Interviewer: A glutamate sits amid the greasy and aromatic side chains on one helical face of our target, a DUF86 domain-containing protein from Nostocales. The target reads: MKQTTLDALLRVYVKLEEIIRELYNLADDAVDRGDYDDASLLQARANILYEQMENIDVIISELGG

The starting binder is an antibody Fv: VH: QVQLVQSGAEVKKPGSSVKVSCKASGGNFSIYRISWVRQAPGQGLEWMGWIIPLLDTTNYAQKFQGRVIITADESSNTAYMELNSLKSEDTAVYYCAKYDFRLRSDESGPSIYTFGIWGQGTMVTVSS VL: DIVLTQTPLSLPVSLGDQASISCRSSQSLSPNYPYRQLHWYLQKPGQSPKLLIYKISNRFSGVPDRFSGSGSGTDFTLKISRVEAEDLGVYFCSQNFLGSPYTFGAGTKLELK

A model of the two together, with the target as the first chain:
Amino acid sequence: MKQTTLDALLRVYVKLEEIIRELYNLADDAVDRGDYDDASLLQARANILYEQMENIDVIISELGG
Amino acid sequence: QVQLVQSGAEVKKPGSSVKVSCKASGGNFSIYRISWVRQAPGQGLEWMGWIIPLLDTTNYAQKFQGRVIITADESSNTAYMELNSLKSEDTAVYYCAKYDFRLRSDESGPSIYTFGIWGQGTMVTVSS
Amino acid sequence: DIVLTQTPLSLPVSLGDQASISCRSSQSLSPNYPYRQLHWYLQKPGQSPKLLIYKISNRFSGVPDRFSGSGSGTDFTLKISRVEAEDLGVYFCSQNFLGSPYTFGAGTKLELK
């Protein structure tokens, strides 16, 4: 039970890394174009997901060991 | 305390393959992110890829895609890096390193999120 | 991928000198973006790299306070206030972006004059 839940949380963590990376890259691209409103929106979304990724990291630490 | 101990030096012929091992002690190997990094003599460092043993999930650097296979055996707490179709320019020291993304015992500072623990390195020499 | 350019590639010093090593990234590595992180490693002769400074300015455990890191955006600096013999070796800056990709500067060799 613990192992299958830990597997799932780690998979979600890796997926979040990918999604957050893409959003920050898009935000950086928007800054380069001078689209600061777009950049701010993308950064805000990425920051929220980053907080959730860190919460999952804590749970993984508690379950894994 | 986590330690990474690697297999011994190897001499290989061009066109062959090498498989280097990295045994972890301490902590929970299954949830680690183990990276492989190499250094040609007198050169800088090149990241090759990583594995998370529990997931058997890998990520390879584009340069090594198709030639490198990173695996792990949870029962022996050992990660492996296999490099195929060896060329003389693959002569290097190969390191395993553990990515630290959780808070450590010195947690007055921020989370590390880089390679805090390295293996001792494995020299692989490719010569005709 | 982010390219890290170190200068100088070789830095001859006398013991007791102050040393300063630069790392410039091809893209911004803001300290306000926890996803892009700049680190420093020291590799002494015959040894594996060892973490020295993480996240621009944080000294890793056991690293003397004569080492300091600073910078923001694209320009980062490692300083050694008084060089000691044990500090000789090659210094690498490194960055990672949420687990990958990882990149390293070419290195700066700190060596005696």

How should we read its mutants?

Designer: Every structure and binding effect here is computed, not measured. H: and L: mark the heavy and light chains, numbered sequentially rather than by an antibody scheme, and unprefixed residues are the target's. That glutamate is Glu17, which pairs with H:Arg33.

Interviewer: What does H:leucine 55 to glutamate do?

Designer: This CDR-H2 leucine rests against Asp7, Leu10 and Arg11. The mutant ranks about the same, so the start remains the running best. Glutamate still reaches Leu10 and Arg11, and contacts gained elsewhere may offset its like charge near Asp7.

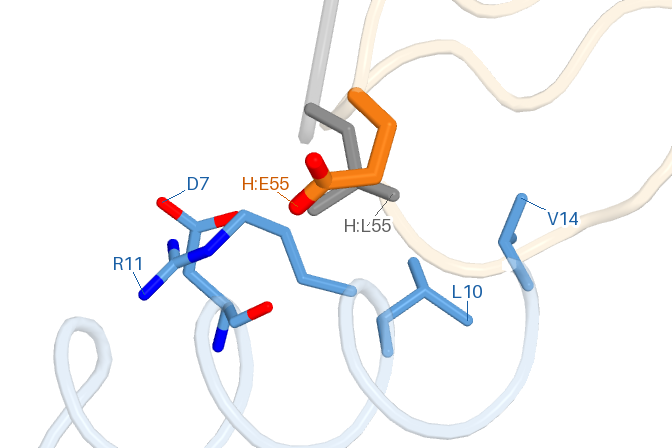
H:leucine 55 to glutamate near Asp7, Leu10 and Arg11, with the old side chain gray, the new orange and target residues blue. Only one of the repeated predictions is pictured each time, with dashes for its possible hydrogen bonds; a bond that most other predictions lack is treated as absent in the text.

Interviewer: And H:leucine 55 to tryptophan, against the same residues?

Designer: Computed binding goes down. Both this position and H:Leu54 lose Leu10, suggesting that the big ring disturbs the loop's hydrophobic packing.

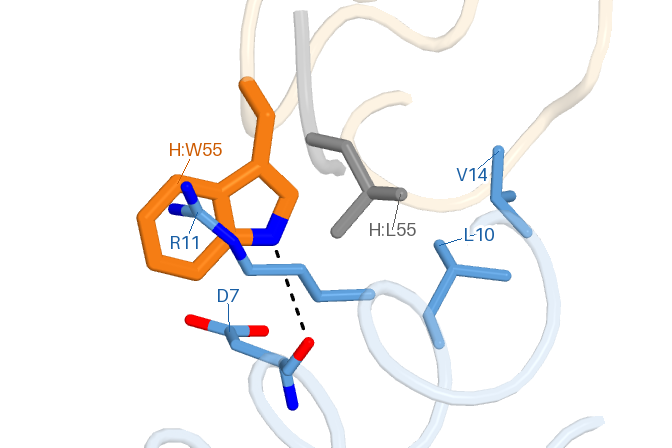
H:leucine 55 to tryptophan near Asp7, Leu10 and Arg11.

Interviewer: What about H:leucine 54 to glutamine?

Designer: The leucine touches Leu6 and Leu10. The ranking hardly moves, and the start stays. Glutamine keeps only Leu10, so the Leu6 contact seems dispensable.

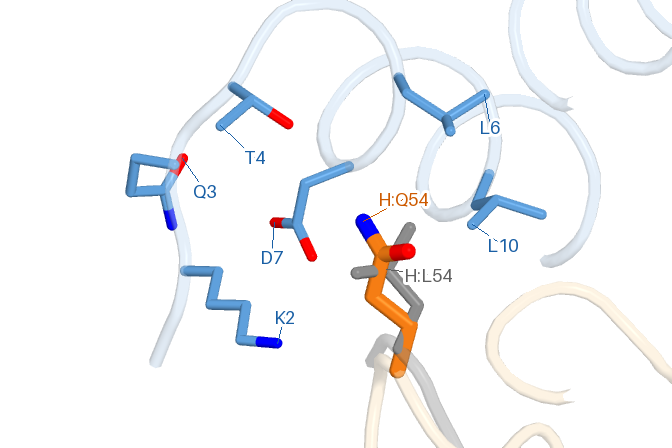
H:leucine 54 to glutamine near Leu6 and Leu10.

Interviewer: Take H:tyrosine 113 to glycine, L:tyrosine 33 to asparagine and L:glycine 99 to serine together.

Designer: H:Tyr113 grazes Tyr13, Tyr50, Glu54 and Asp57, L:Tyr33 lies against Gln43, and L:Gly99 brushes Glu17. This mutant ranks better and becomes the running best. L:Ser99 hydrogen-bonds to Glu17 through backbone and side chain, L:Asn33 skims Asp28, and H:Gly113 makes no lasting contact. H:Phe101 gains Met53 and Glu54. The new bonds plausibly help, though no edit is isolated.

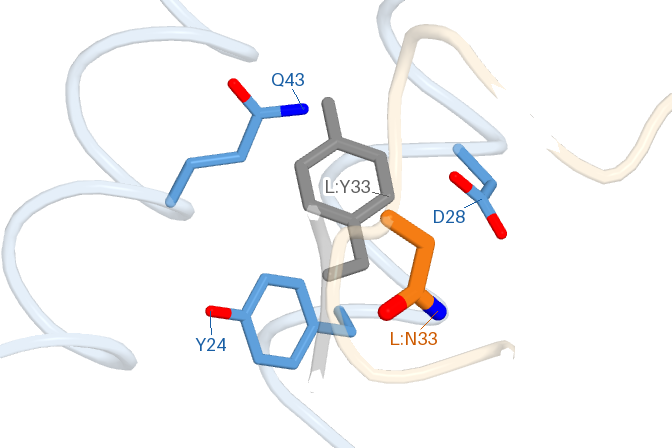
L:tyrosine 33 to asparagine near Tyr24, Asp28 and Gln43.

Interviewer: How does H:arginine 33 to histidine fare?

Designer: That CDR-H1 arginine forms the salt bridge to Glu17. The mutant is predicted to bind far more weakly. Histidine, shorter and mostly neutral, loses contact and the pose shifts, so the bridge probably anchors the antibody.

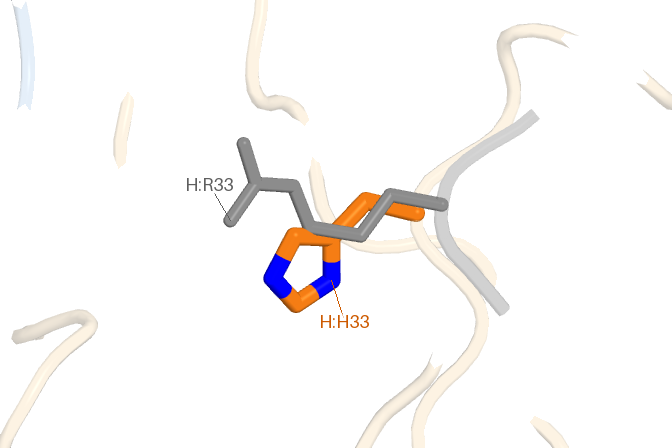
H:arginine 33 to histidine, with the old binder overlaid on the new pose and no target residue close enough to draw.

Interviewer: Consider H:serine 30 to glutamine, H:isoleucine 52 to tryptophan and H:phenylalanine 101 to methionine.

Designer: The serine grazes Gln3, the isoleucine touches Leu10, and the CDR-H3 phenylalanine spans Tyr13, Tyr50, Met53, Glu54 and Asp57. Computed binding goes down sharply. Glutamine bonds to Gln3 and tryptophan adds Tyr13 and Val14, but methionine keeps only the tyrosines and the pose moves. Added bulk and the lost phenyl ring are both suspects.

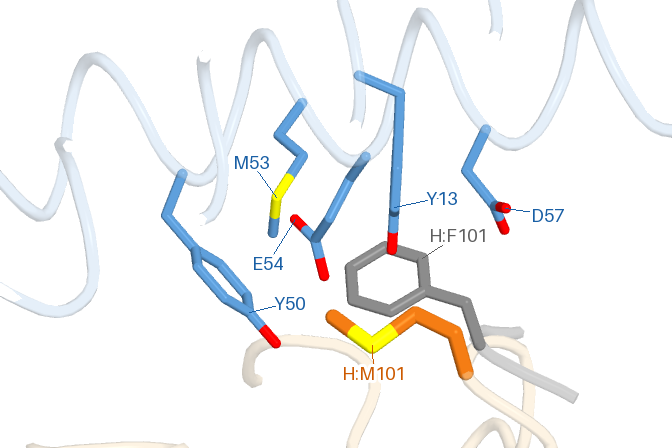
H:phenylalanine 101 to methionine near Tyr13, Tyr50, Met53, Glu54 and Asp57.

Interviewer: And H:proline 110 to arginine?

Designer: This CDR-H3 proline has no lasting hold on the target. The mutant is predicted to bind more tightly and is carried forward. Arginine forms a salt bridge with Glu54, and the H:Ser111 backbone bonds to that glutamate too. A long, positive side chain likely suits this acidic stretch.

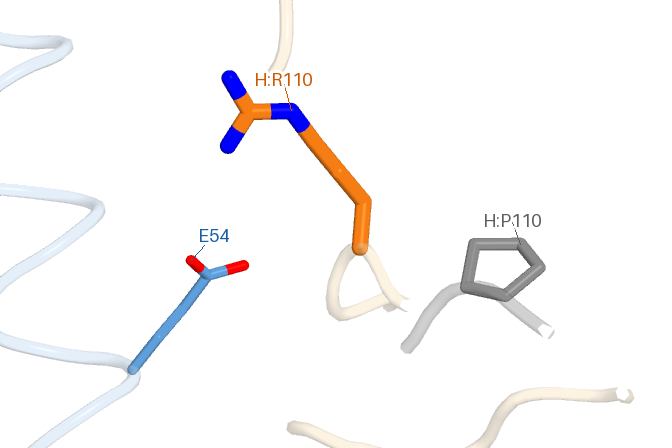
H:proline 110 to arginine near Glu54.

Interviewer: What happens with H:isoleucine 52 to phenylalanine?

Designer: The isoleucine sits on Leu10, and the mutant ranks worse. The ring keeps Leu10 and adds Tyr13 and Val14, so the contacts don't explain the drop. Crowding is one possibility.

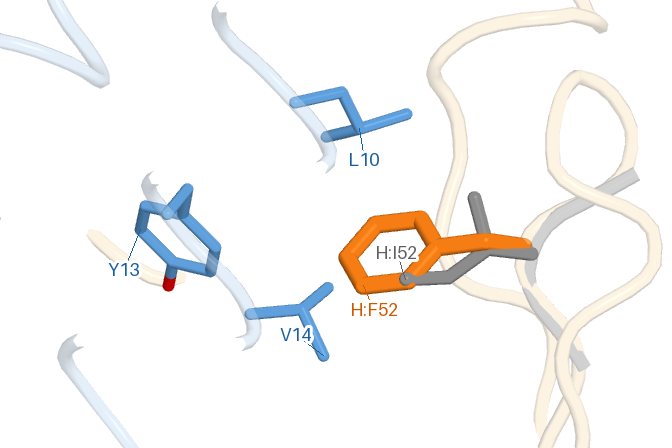
H:isoleucine 52 to phenylalanine near Leu10, Tyr13 and Val14.

Interviewer: How about H:phenylalanine 101 to leucine with L:glutamine 37 to glutamate?

Designer: The phenylalanine covers its patch around Met53, while the glutamine only brushes Tyr50. Together the edits send computed binding down. Leucine retains just Tyr13 and Asp57, the glutamate finds no partner, and H:Arg110 loses its bridge. Leucine may underfill the space.

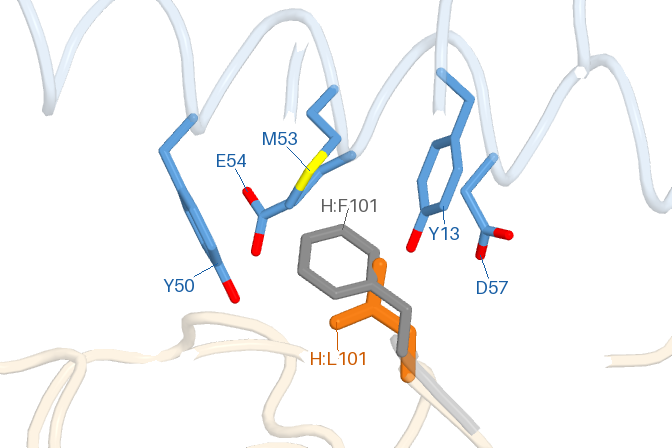
H:phenylalanine 101 to leucine near Tyr13, Met53 and Asp57.

Interviewer: Take H:arginine 102 to glycine, L:phenylalanine 97 to leucine and L:leucine 98 to aspartate.

Designer: The arginine lies against Asp57 and Val58. In CDR-L3, L:Phe97 covers Arg21, Tyr24 and Asn25, and L:Leu98 covers Glu17, Ile20, Arg21 and Tyr50. The mutant ranks far worse. The pose shifts, H:Gly102 and L:Leu97 lose touch, and aspartate bonds to Asn25 instead. Stripping so much packing is the likely cause.

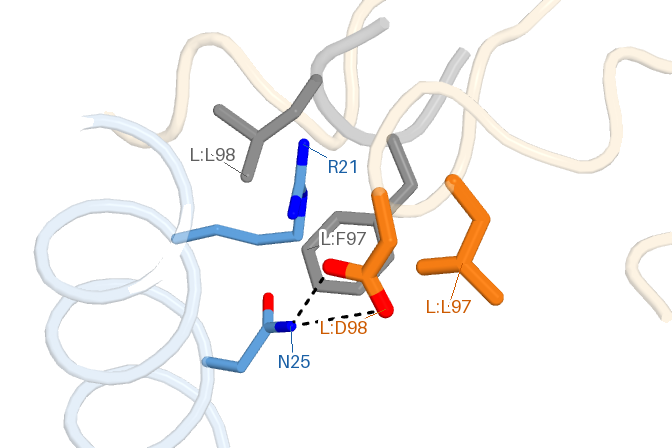
L:leucine 98 to aspartate and L:phenylalanine 97 to leucine near Arg21 and Asn25, with the old binder overlaid on the new pose.

Interviewer: What of H:leucine 55 to phenylalanine, L:proline 34 to aspartate and L:serine 100 to valine?

Designer: The leucine meets Asp7, Leu10 and Arg11, the proline touches Tyr50, and the serine's backbone bonds to Arg21. Computed binding goes down steeply. No reliable arrangement emerges, so there are no contacts to interpret.

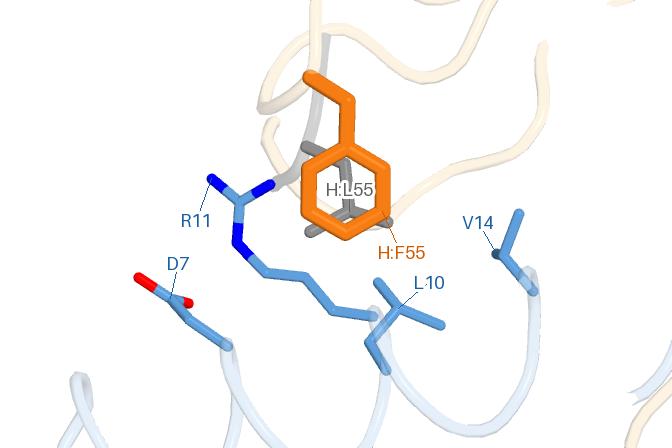
H:leucine 55 to phenylalanine near Asp7, Leu10 and Arg11.

Interviewer: And H:phenylalanine 101 to tyrosine alone?

Designer: That is the ring spanning Tyr13, Tyr50, Met53, Glu54 and Asp57. The mutant is predicted to bind more weakly. Tyrosine holds no stable contact here, perhaps because its hydroxyl fits the patch poorly.

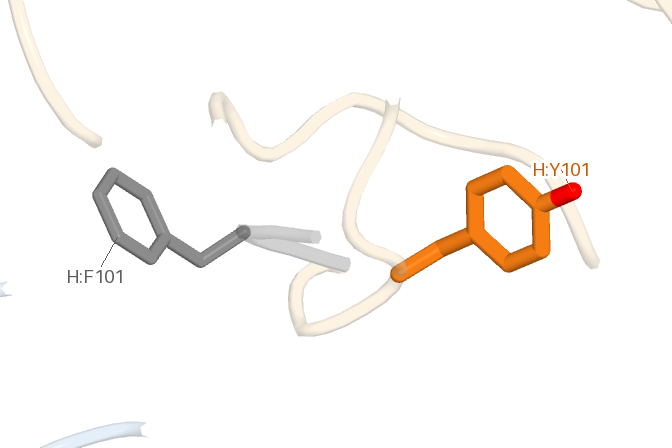
H:phenylalanine 101 to tyrosine, with the old binder overlaid on the new pose and no target residue close enough to draw.

Interviewer: Consider H:serine 30 to asparagine, H:serine 111 to glycine and L:serine 99 to asparagine.

Designer: H:Ser30 has no regular partner, H:Ser111 holds Glu54, and L:Ser99 bonds to Glu17. This combination ranks worse. H:Asn30 grazes Gln3, glycine keeps only the backbone bond to Glu54, and L:Asn99 bonds to both Glu17 and Tyr13. Lost bonds from L:Tyr35 to Asp28 and L:Phe97 to Arg21 may outweigh that gain.

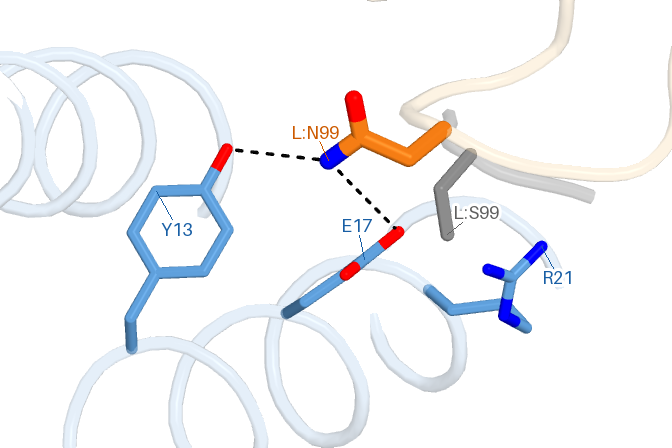
L:serine 99 to asparagine near Tyr13, Glu17 and Arg21.

Interviewer: What if H:arginine 33 to lysine accompanies H:phenylalanine 101 to tyrosine?

Designer: These are the Glu17 partner and the ring over Met53. Computed binding goes down. Lysine preserves the bridge, but tyrosine touches only Tyr13 and Asp57, and H:Arg110 loses its Glu54 bridge. Tyrosine alone also ranks worse, so lysine need not be at fault.

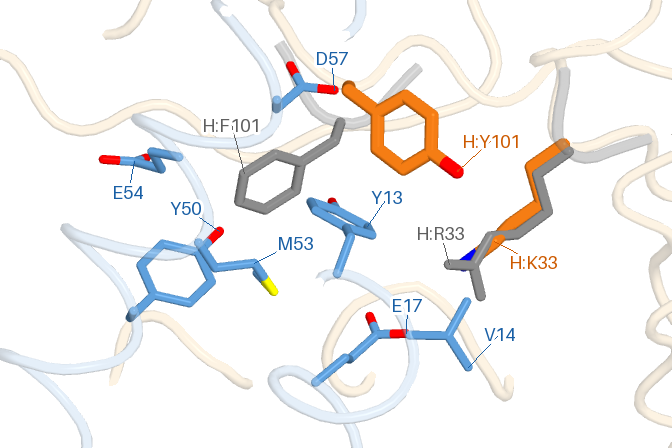
H:phenylalanine 101 to tyrosine and H:arginine 33 to lysine near Tyr13, Glu17 and Asp57.

Interviewer: How do H:asparagine 28 to tyrosine and H:leucine 55 to tyrosine fare?

Designer: The asparagine bonds to the Gly64 backbone, and the leucine rests on Asp7, Leu10 and Arg11. The pair ranks far worse, and no dependable pose emerges. That fits a dislike of rings at H:55, though the other edit could also be responsible.

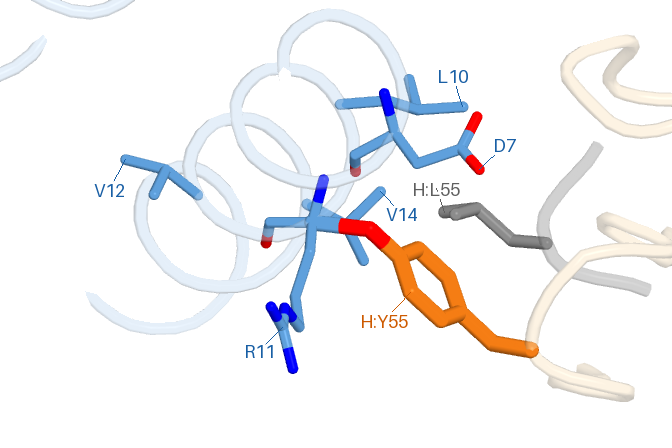
H:leucine 55 to tyrosine near Asp7, Leu10 and Arg11.

Interviewer: And H:leucine 55 to isoleucine with L:proline 34 to leucine?

Designer: The leucine has those same partners, and the CDR-L1 proline touches Tyr50. Computed binding goes up, making this the running best. Isoleucine keeps the old contacts, while L:Leu34 merely skims Asn47. H:Trp50 gains Val14 and H:Arg102 bridges to Asp57, so the benefit may be indirect, and could come from either edit.

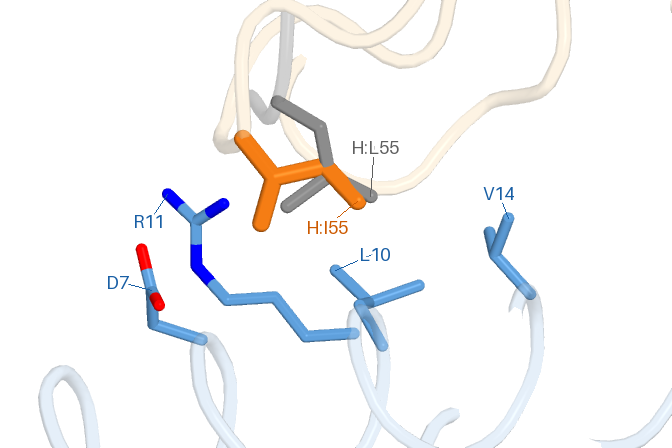
H:leucine 55 to isoleucine near Asp7, Leu10, Arg11 and Val14.

Interviewer: Take L:leucine 34 to isoleucine, L:tyrosine 35 to phenylalanine and L:serine 100 to arginine.

Designer: The leucine grazes Asn47, the tyrosine lies on Tyr24 and bonds to Asp28, and the serine's backbone bonds to Arg21. The mutant is predicted to bind much more weakly. Isoleucine makes no lasting contact, and phenylalanine touches Tyr24 and Tyr50 but lacks the hydroxyl for Asp28. Arginine bridges to Glu18 yet crowds the like-charged Arg21. The lost bond and the repulsion may both contribute.

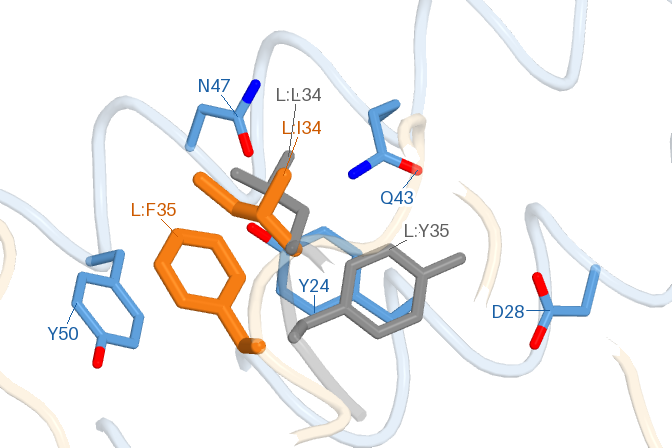
L:tyrosine 35 to phenylalanine and L:leucine 34 to isoleucine near Tyr24, Asp28, Asn47 and Tyr50.

Interviewer: Which design comes out best overall?

Designer: The one carrying H:Ile55, H:Arg110, H:Gly113, L:Asn33, L:Leu34 and L:Ser99. It ranks far better than the start, with a confidently predicted interface in which H:Arg110 now bonds to Tyr24 and Asn47 and lies against Tyr50. It reads: VH: QVQLVQSGAEVKKPGSSVKVSCKASGGNFSIYRISWVRQAPGQGLEWMGWIIPLIDTTNYAQKFQGRVIITADESSNTAYMELNSLKSEDTAVYYCAKYDFRLRSDESGRSIGTFGIWGQGTMVTVSS VL: DIVLTQTPLSLPVSLGDQASISCRSSQSLSPNNLYRQLHWYLQKPGQSPKLLIYKISNRFSGVPDRFSGSGSGTDFTLKISRVEAEDLGVYFCSQNFLSSPYTFGAGTKLELK

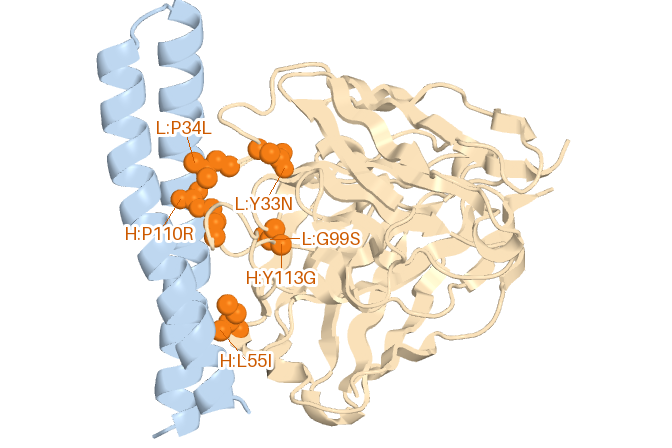
The final complex, with the target pale blue, the binder pale orange and side chains that differ from the start as orange spheres.

Interviewer: So what does this target want?

Designer: The predictions favor a positive side chain at H:33 and a small hydrogen-bond donor at L:99, both facing Glu17. They favor phenylalanine at H:101 over Tyr50 and Met53, arginine at H:110, and aliphatic residues at H:52 and H:55 against Leu10. With evidence only from combined edits, they also favor keeping H:Arg102 by Asp57, hydrophobic L:Phe97 and L:Leu98 around Arg21, and the L:Tyr35 hydroxyl on Asp28. They disfavor rings at H:52 or H:55, histidine at H:33, tyrosine at H:101 and, less certainly, positive charge beside Arg21.